Our starting design is a nanobody that sits against a largely helical face of its target, the ribonuclease VapC from Actinomycetes.

Target sequence: MTAVFIDSTILLHAAGGDHAMRAPSRRWLEAAASGGMALHASVEAGQEFLFHRLRKSTPEQATAQFGLIDGLITWHPFDEEVLRRSVALAATGALGGRDAMHAATALAAGFTEIVSADRDFDKVPGLARRDPGDLPD

Starting nanobody: QLQLVESGGGLVQAGGSLRLSCTASGSSNVMGWFRQGPGKEREFVASIWWGNGKTYYVDSVKGRFTISRDNAKNTLYLQMNSLKSEDTAVYYCAAIGLFNPYEVSHWGKGTRVTVSS

Co-folded model of the target and the binder:
């Protein structure tokens, strides 16, 4: 069973309103789920998702929406190791903000690939970016 | 056009059990159950990912209700145990959005469940 690490933006685009990446993100996630891929993400991605939906819907709707993706995704923790890796990535100038946390989490969890439309992930040593426009195998 | 037909509703005493069925004329990636109690808005109850069988339940039914599917028969089930008067509602089968259970593309006609004390 193929395990794949995803960033937060795929989830946000799939769940959100009109955006050029909504349909590609939805197609990618549908294909991955139907193909039996194990989806992995950082807990920061889960927090981003929940807070985004809380701003756009009622708490009942937002928590139900989170509950649906929670059953699909294996979450990876934010700890001291992830923090220090994030600082190291930020120091290179390659990534900033929460993108550094997503990449650091992926690397700490032993992943060498991240699915993201954000080309800034191409700059991260040890991590290859896979575009969600390219459907999973 | 996808059609959803529910069955299995009825009158049951509190503490009892019922099993609802929903036959679908086609496929959908996520299916679920909603319910509408007297004088209330329709509310989400449970969902299942058709391909991998992963489920989600609202807290009020956790441990009492079980959603399941039979891929060969294109049939969705809701096993309802330890029923309470608060569970009295019309129950609807739904084809729902991948990442938003309130994004419903198709509704069934509903099946009535009445829980008496």
């Amino acid at each position: 069973m193929t395990a794949v690490f995803i960033d937060s933006t795929i989830l946000l685009h799939a769940a959100g309103g009109d955006h050029a990446m909504r349909a590609p993100s939805r197609r990618w996630l549908e294909a991955a789920a139907s193909g039996g891929m194990a989806l992995h993400a950082s807990v920061e991605a889960g927090q981003e998702f929940l807070f985004h939906r809380l701003r756009k819907s009622t708490p009942e709707q937002a928590t139900a929406q989170f509950g649906l993706i929670d059953g699909l995704i294996t979450w990876h923790p934010f700890d001291e190791e992830v923090l220090r890796r994030s600082v190291a990535l930020a120091a290179t100038g390659a990534l900033g903000g929460r993108d550094a946390m997503h990449a650091a989490t992926a690397l700490a969890a032993g992943f060498t690939e991240i699915v993201s439309a954000d080309r800034d992930f191409d700059k991260v040593p040890g991590l290859a970016r896979r575009d969600p426009g390219d459907l999973p195998d | 056009q996808l059609q959803l037909v529910e069955s299995g509703g009825g009158l049951v005493q509190a503490g009892g059990s019922l099993r609802l069925s929903c036959t679908a004329s086609g496929s959908s990636n996520v299916m679920g159950w909603f319910r509408q109690g007297p004088g209330k808005e329709r509310e989400f109850v449970a969902s299942i990912w058709w391909g991998n069988g992963k489920t989600y339940y609202v807290d009020s039914v956790k441990g009492r209700f079980t959603i399941s599917r039979d891929n060969a028969k294109n049939t969705l089930y809701l096993q309802m145990n330890s029923l309470k008067s608060e569970d009295t509602a019309v129950y609807y089968c739904a084809a729902i959005g991948l990442f938003n259970p309130y994004e419903v593309s198709h509704w069934g006609k509903g099946t009535r469940v009445t829980v008496s004390s």

Every structure and binding effect we discuss is predicted by computer, and none is measured at the bench. Numbering is sequential along each chain, with no antibody scheme.

The binder's Phe99 lies among the target's Ala14, Ala15, Leu29, Ile69 and Leu72, while the binder's Trp49 meets target Ala33 and Leu72. Binder residues Phe44, Lys54, Tyr56, Asn100, Pro101 and Tyr102 line the target's helical stretch from Gln61 to Gly71. The binder's Leu98 rests on target Glu30, and binder Glu103 forms salt bridges with target Arg22 and Arg26.

Good or bad for predicted binding: Pro101Ile/Tyr102Arg? The proline rests on the target's Ala64, Gln65 and Leu68, and the tyrosine on its Gln61. Bad, so the starting design remains the current lead. Isoleucine keeps Ala64 and Leu68 and hydrogen-bonds through its backbone to Gln65, while arginine hydrogen-bonds to Gln61. These bonds may not repay the lost aromatic packing, but we cannot separate the two mutations.

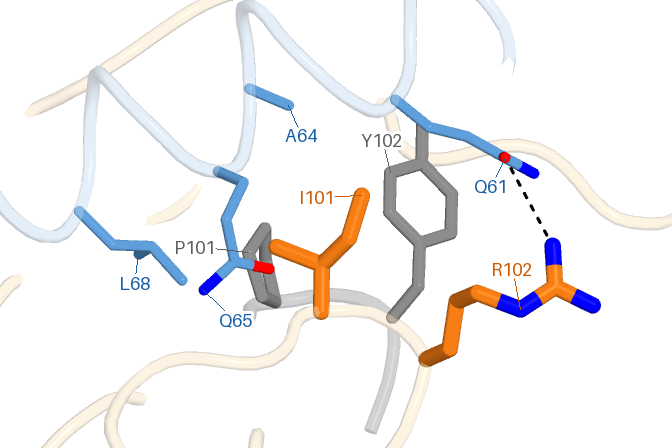
Pro101Ile/Tyr102Arg beside target Gln61, Ala64, Gln65 and Leu68, with old side chains gray, new ones orange and target residues blue. Each close-up shows one of several predicted models, with close polar atoms joined by dashes; some don't hold up in repeat predictions, and the text doesn't count them.

The binder's Asn100 lies against target Gln65. Is Asn100Leu likely to make the binder stickier? No, it is predicted to be far less sticky. Leucine only grazes Gln65, binder Pro101 loses target Ala64 and Gln65, and the salt bridge to target Arg22 disappears. The asparagine may help hold the loop in a shape that positions its neighbors.

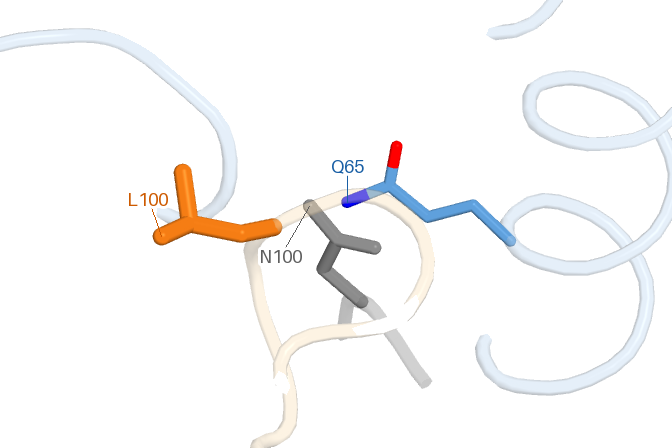
Asn100Leu beside target Gln65.

Is Asn29Ser likely to strengthen binding, given that this binder asparagine just brushes the target's Glu30 and Ser34? No, the prediction is about neutral, and the mutation is set aside. Serine still skims Glu30, and contacts gained elsewhere, including binder Tyr56 against target Thr63, bring no clear benefit. This position seems peripheral.

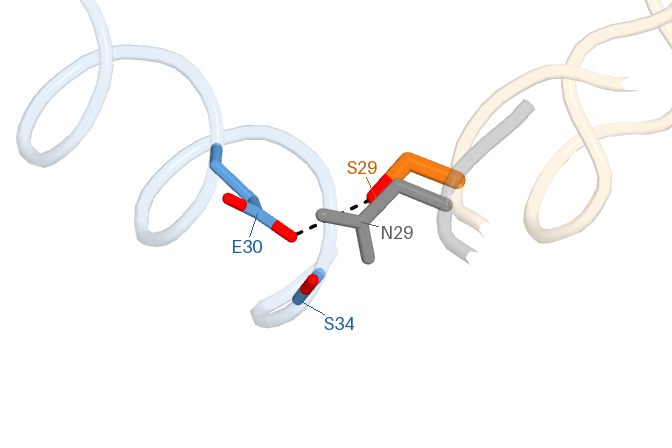
Asn29Ser near target Glu30 and Ser34.

Which direction does the predicted affinity move with Pro101Val, replacing the proline that meets target Ala64, Gln65 and Leu68? It stays about where it was, and we keep proline. Valine covers the same residues, although the salt bridge to target Arg22 is lost. A compact nonpolar side chain apparently suffices, even without proline's ring.

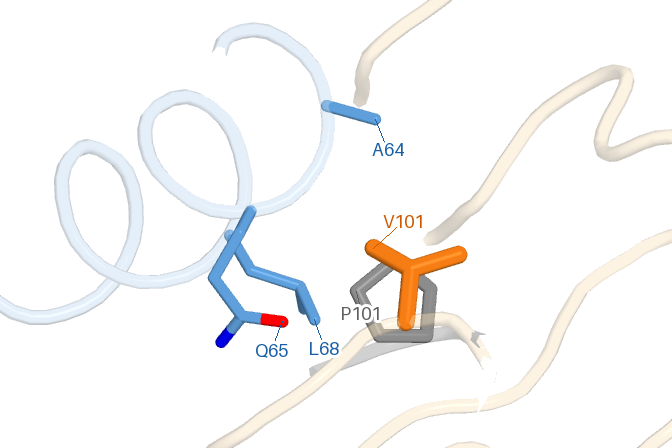
Pro101Val with target Ala64, Gln65 and Leu68.

Recall that the binder's Phe99 touches target Ala14, Ala15, Leu29, Ile69 and Leu72; its backbone also hydrogen-bonds to target Gln65. Good or bad for binding: Phe99Val? Good, by the prediction, and this becomes the current lead. Valine retains only Ala14, Ala15 and Ile69, while binder Asn52 gains a hydrogen bond to the backbone of target Gly71. Perhaps the site is cramped for a phenyl ring, and a smaller hydrophobic group lets the binder settle more comfortably.

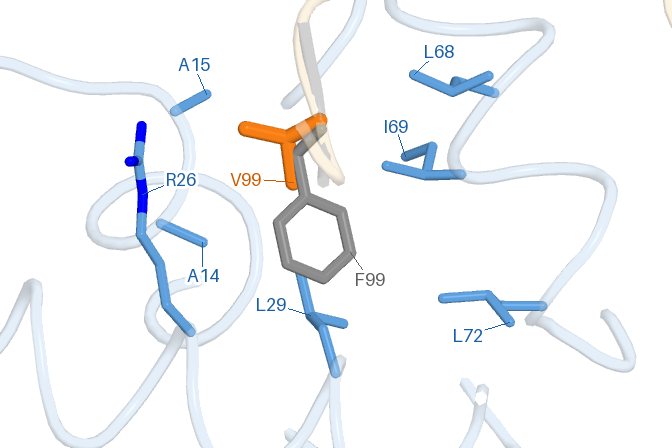
Phe99Val among target Ala14, Ala15, Leu29, Ile69 and Leu72.

Is Tyr102Gly, which removes the ring lying against target Gln61, likely to make the binder stickier? No, the computed binding is far weaker, and tyrosine stays. Glycine finds no lasting contact, although binder Val99 gains a backbone hydrogen bond to target Gln65. Lost packing and a floppier loop are both plausible costs.

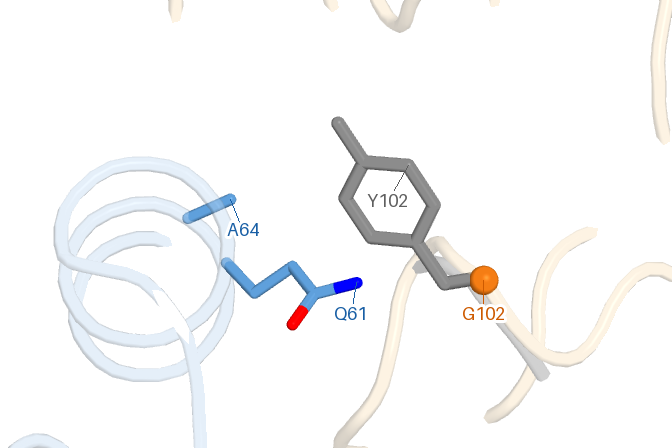
Tyr102Gly near target Gln61 and Ala64.

The binder's Ser47 scarcely reaches target Leu68, and its Tyr56 covers target Ala64 and Gly67. Is Ser47Arg/Tyr56Pro likely to strengthen binding? No, it is predicted to weaken it greatly, and the pair is dropped. The binder's placement is too uncertain for us to read new contacts. Arginine might crowd the interface, and proline might distort its strand, but either explanation is conjecture.

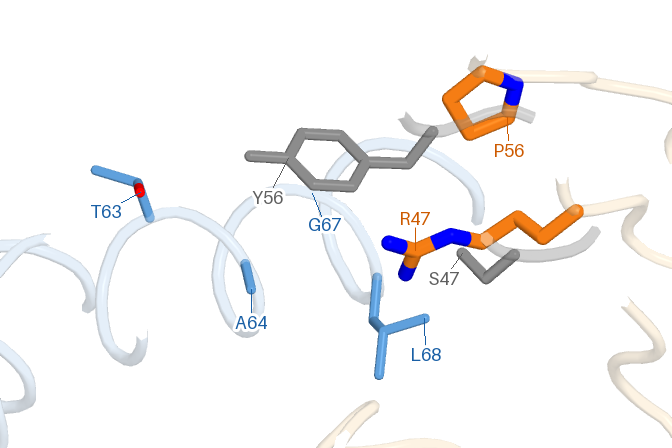
Ser47Arg/Tyr56Pro with target Thr63, Ala64, Gly67 and Leu68.

In the current lead, Trp49 contacts target Ala33, Leu68, Gly71 and Leu72 and hydrogen-bonds to the Leu68 backbone. Which way does the modelled affinity move with Trp49Tyr? Upward, so Tyr49 joins Val99 in the current lead. Tyrosine preserves all those interactions. Binder Asn52 also gains a backbone-to-backbone hydrogen bond with target Ala33, and binder Tyr56 reaches target Leu68. The smaller ring may do the same job while letting its neighbors approach more closely.

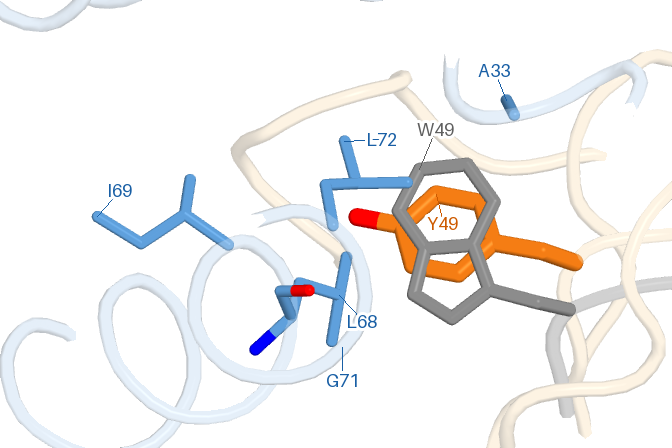
Trp49Tyr among target Ala33, Leu68, Ile69, Gly71 and Leu72.

Good or bad for binding: Tyr49Arg, replacing that same ring against target Ala33, Leu68, Gly71 and Leu72? Very bad, says the prediction, so we keep tyrosine. Arginine still hydrogen-bonds to the Leu68 backbone but packs only against Leu72, and the contacts just gained by binder Asn52 and Tyr56 vanish. This largely nonpolar patch seems to need an aromatic face, which a hydrogen bond alone cannot replace.

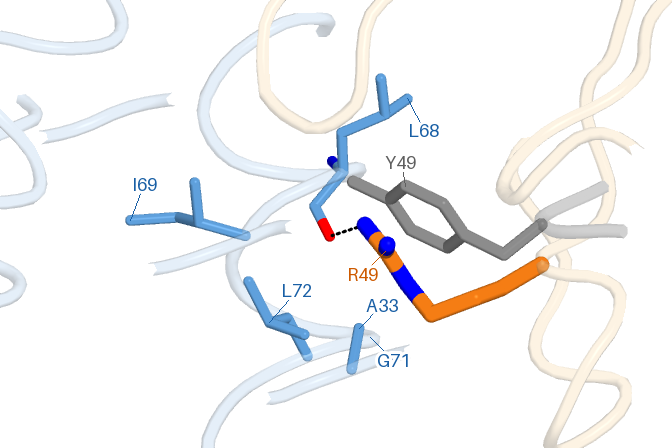
Tyr49Arg among target Ala33, Leu68, Ile69, Gly71 and Leu72.

The binder's Asn29 brushes target Glu30, while its Leu98 leans on target Arg26, Leu29 and Glu30. Is Asn29Ser/Leu98Val likely to make the binder stickier? No, predicted binding is essentially unchanged, and the current lead stands. Serine hydrogen-bonds to Glu30, the new valine loses Arg26 but holds the rest, and binder Val99 picks up the target's Leu29 and Phe49. The gains and losses may cancel.

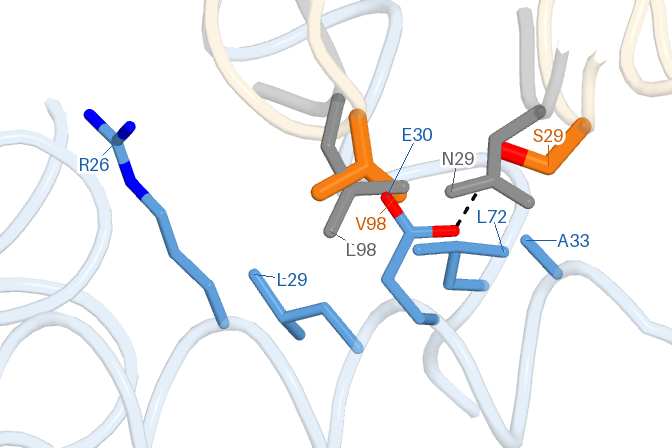
Asn29Ser/Leu98Val near target Arg26, Leu29, Glu30, Ala33 and Leu72.

Is Leu98Lys likely to strengthen binding, putting a positive charge where leucine meets target Arg26, Leu29 and Glu30? No, it is expected to weaken it sharply, and leucine stays. Lysine does form a salt bridge with Glu30, but it gives up Arg26 and Leu29, and binder Asn52 and Tyr56 lose contacts too. The ion pair probably cannot repay the lost hydrophobic packing, particularly with the positive Arg26 nearby.

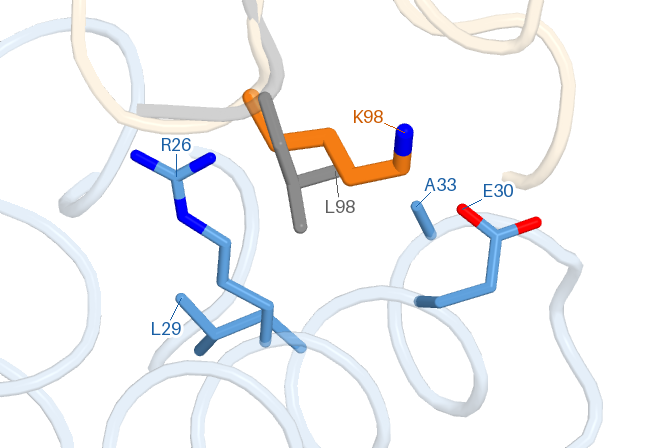
Leu98Lys beside target Arg26, Leu29, Glu30 and Ala33.

Where does the computed affinity go with Ser47Thr, which adds a methyl group to a serine hardly touching target Leu68? Far downward, so serine remains. Threonine now presses on Leu68, but binder Tyr56 loses its own contact there. The methyl may displace a more useful neighbor, though the contacts alone hardly explain so large a drop.

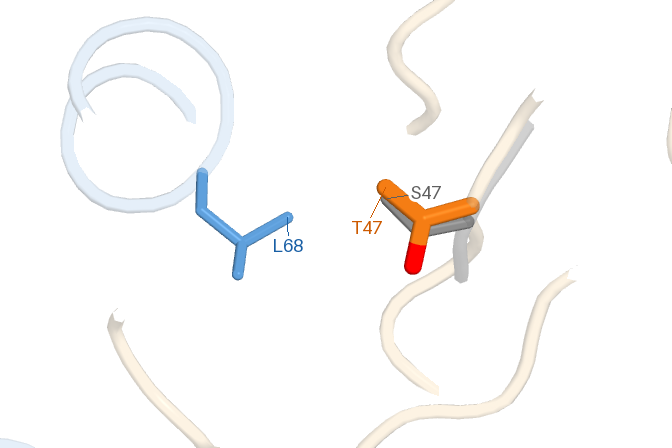
Ser47Thr beside target Leu68.

The binder's Val99 nestles against target Ala14, Ala15 and Ile69. Good or bad for predicted binding: Val99Asp? Bad by a wide margin, and valine is retained. Aspartate keeps Ile69, hydrogen-bonds to the Ala15 backbone and forms a salt bridge with target Arg26. Stripping water from a carboxylate in such nonpolar surroundings probably costs more than those bonds return.

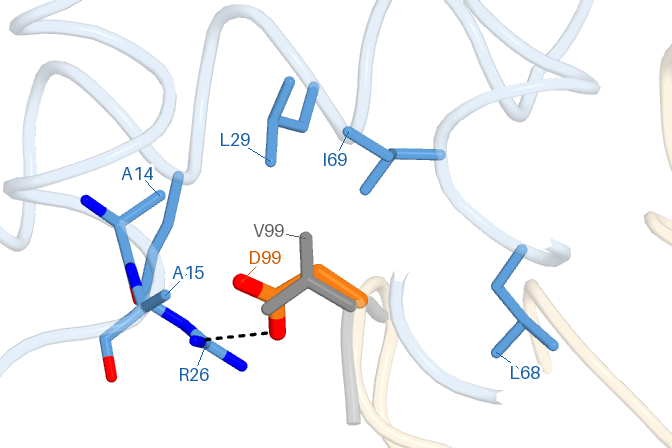
Val99Asp among target Ala14, Ala15, Arg26, Leu29, Leu68 and Ile69.

Is Ser28Thr/Asn29Ser likely to make the binder stickier, when its Ser28 has no persistent target contact and its Asn29 only skims target Glu30? Yes, it is predicted to be stickier, and both mutations enter the current lead. Threonine has no lasting contact either, and the new serine merely grazes Glu30, so the contacts do not explain the gain. A change in the loop's preferred shape is possible. Asn29Ser alone is neutral in the starting design, but without Ser28Thr alone, the credit belongs to the pair.

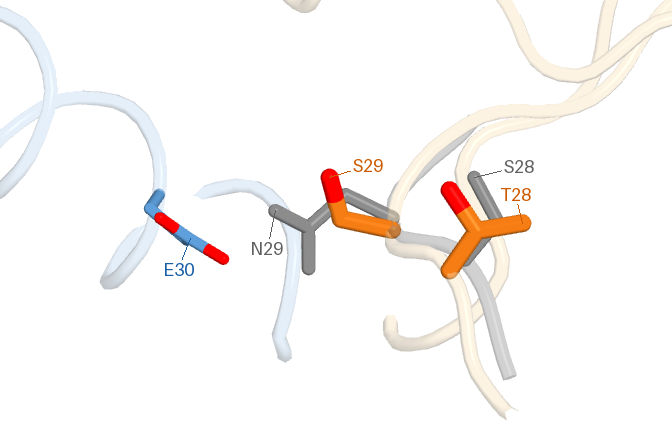
Ser28Thr/Asn29Ser near target Glu30.

The binder's Tyr56 now spans target Ala64, Gly67 and Leu68, and its Asn100 meets target Gln65. Is Tyr56Ser/Asn100Arg likely to strengthen binding? No, modelled binding is much weaker, and neither mutation is kept. Serine holds only Gly67. Arginine hydrogen-bonds to the backbone of target Ala15 but sits close to the target's Arg26 and Arg53, and binder Glu103 loses its salt bridge to Arg26. Both charge repulsion and the missing ring could contribute.

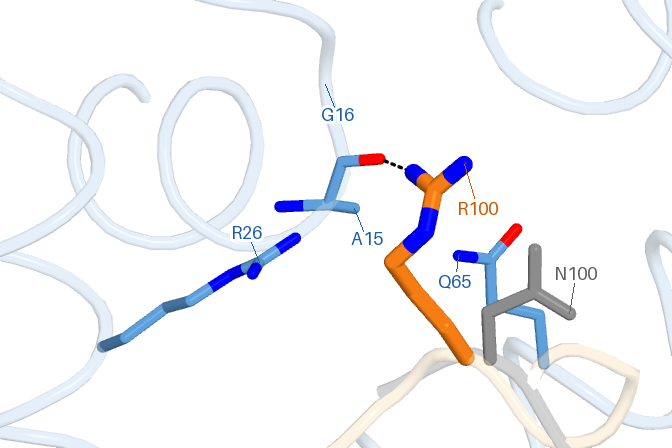
Asn100Arg near target Ala15, Gly16, Arg26 and Gln65.

Which direction does the predicted affinity move with Asn52Gly/Leu98Gly? The asparagine rests on target Ala33 and hydrogen-bonds to the target backbone at Ala32 and Ala33; the leucine contacts target Arg26, Leu29 and Glu30. Steeply downward, leaving the current lead in place. Binder Gly52 keeps only the backbone bond to Ala33, and binder Gly98 loses the leucine's contacts, just brushing target Leu68. Lost side-chain contacts and added flexibility probably hurt, though we cannot apportion the effect.

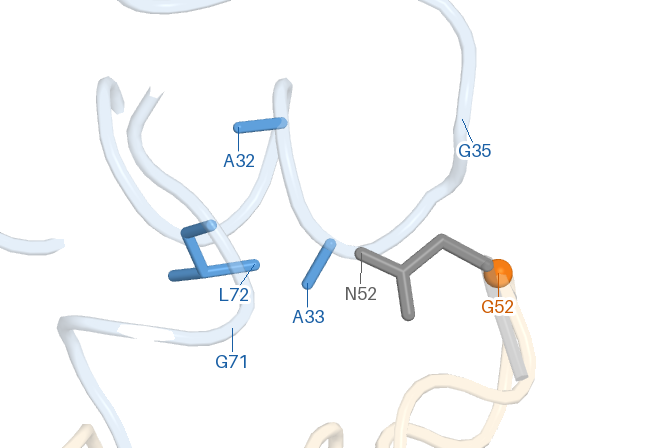
Asn52Gly near target Ala32, Ala33, Gly35, Gly71 and Leu72.

The best design overall carries Ser28Thr/Asn29Ser/Trp49Tyr/Phe99Val. It is predicted to bind far better than the start, and its interface is modelled with confidence.

Final nanobody: QLQLVESGGGLVQAGGSLRLSCTASGSTSVMGWFRQGPGKEREFVASIYWGNGKTYYVDSVKGRFTISRDNAKNTLYLQMNSLKSEDTAVYYCAAIGLVNPYEVSHWGKGTRVTVSS

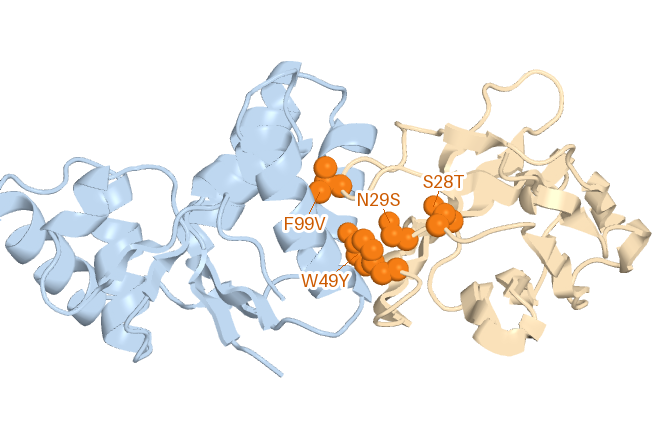
The whole final complex, with the target pale blue, the binder pale orange and the side chains that differ from the start as orange spheres.

So what does this target want from a binder? The predictions favor well-fitted nonpolar packing: a compact valine at binder position 99 against target Ala14, Ala15 and Ile69, and a tyrosine at 49 that spans target Ala33, Leu68 and Leu72 while hydrogen-bonding to the Leu68 backbone. They favor an aliphatic side chain at binder position 98, proline or valine at 101, and a small serine at 47. They also support keeping the binder's Tyr56, Asn100 and Tyr102 along the target helix and its Asn52 beside target Ala32 and Ala33, though the evidence for 52 and 56 comes from paired mutations. Binder Glu103, never varied, retains its salt bridge to target Arg26, and binder Thr28 with Ser29 helps for reasons that remain unclear.

The predictions argue against the charged replacements tried at binder positions 49, 98 and 99, even where a salt bridge forms. They likewise disfavor extra bulk at 47, leucine at 100, and trimming interface side chains down to glycine.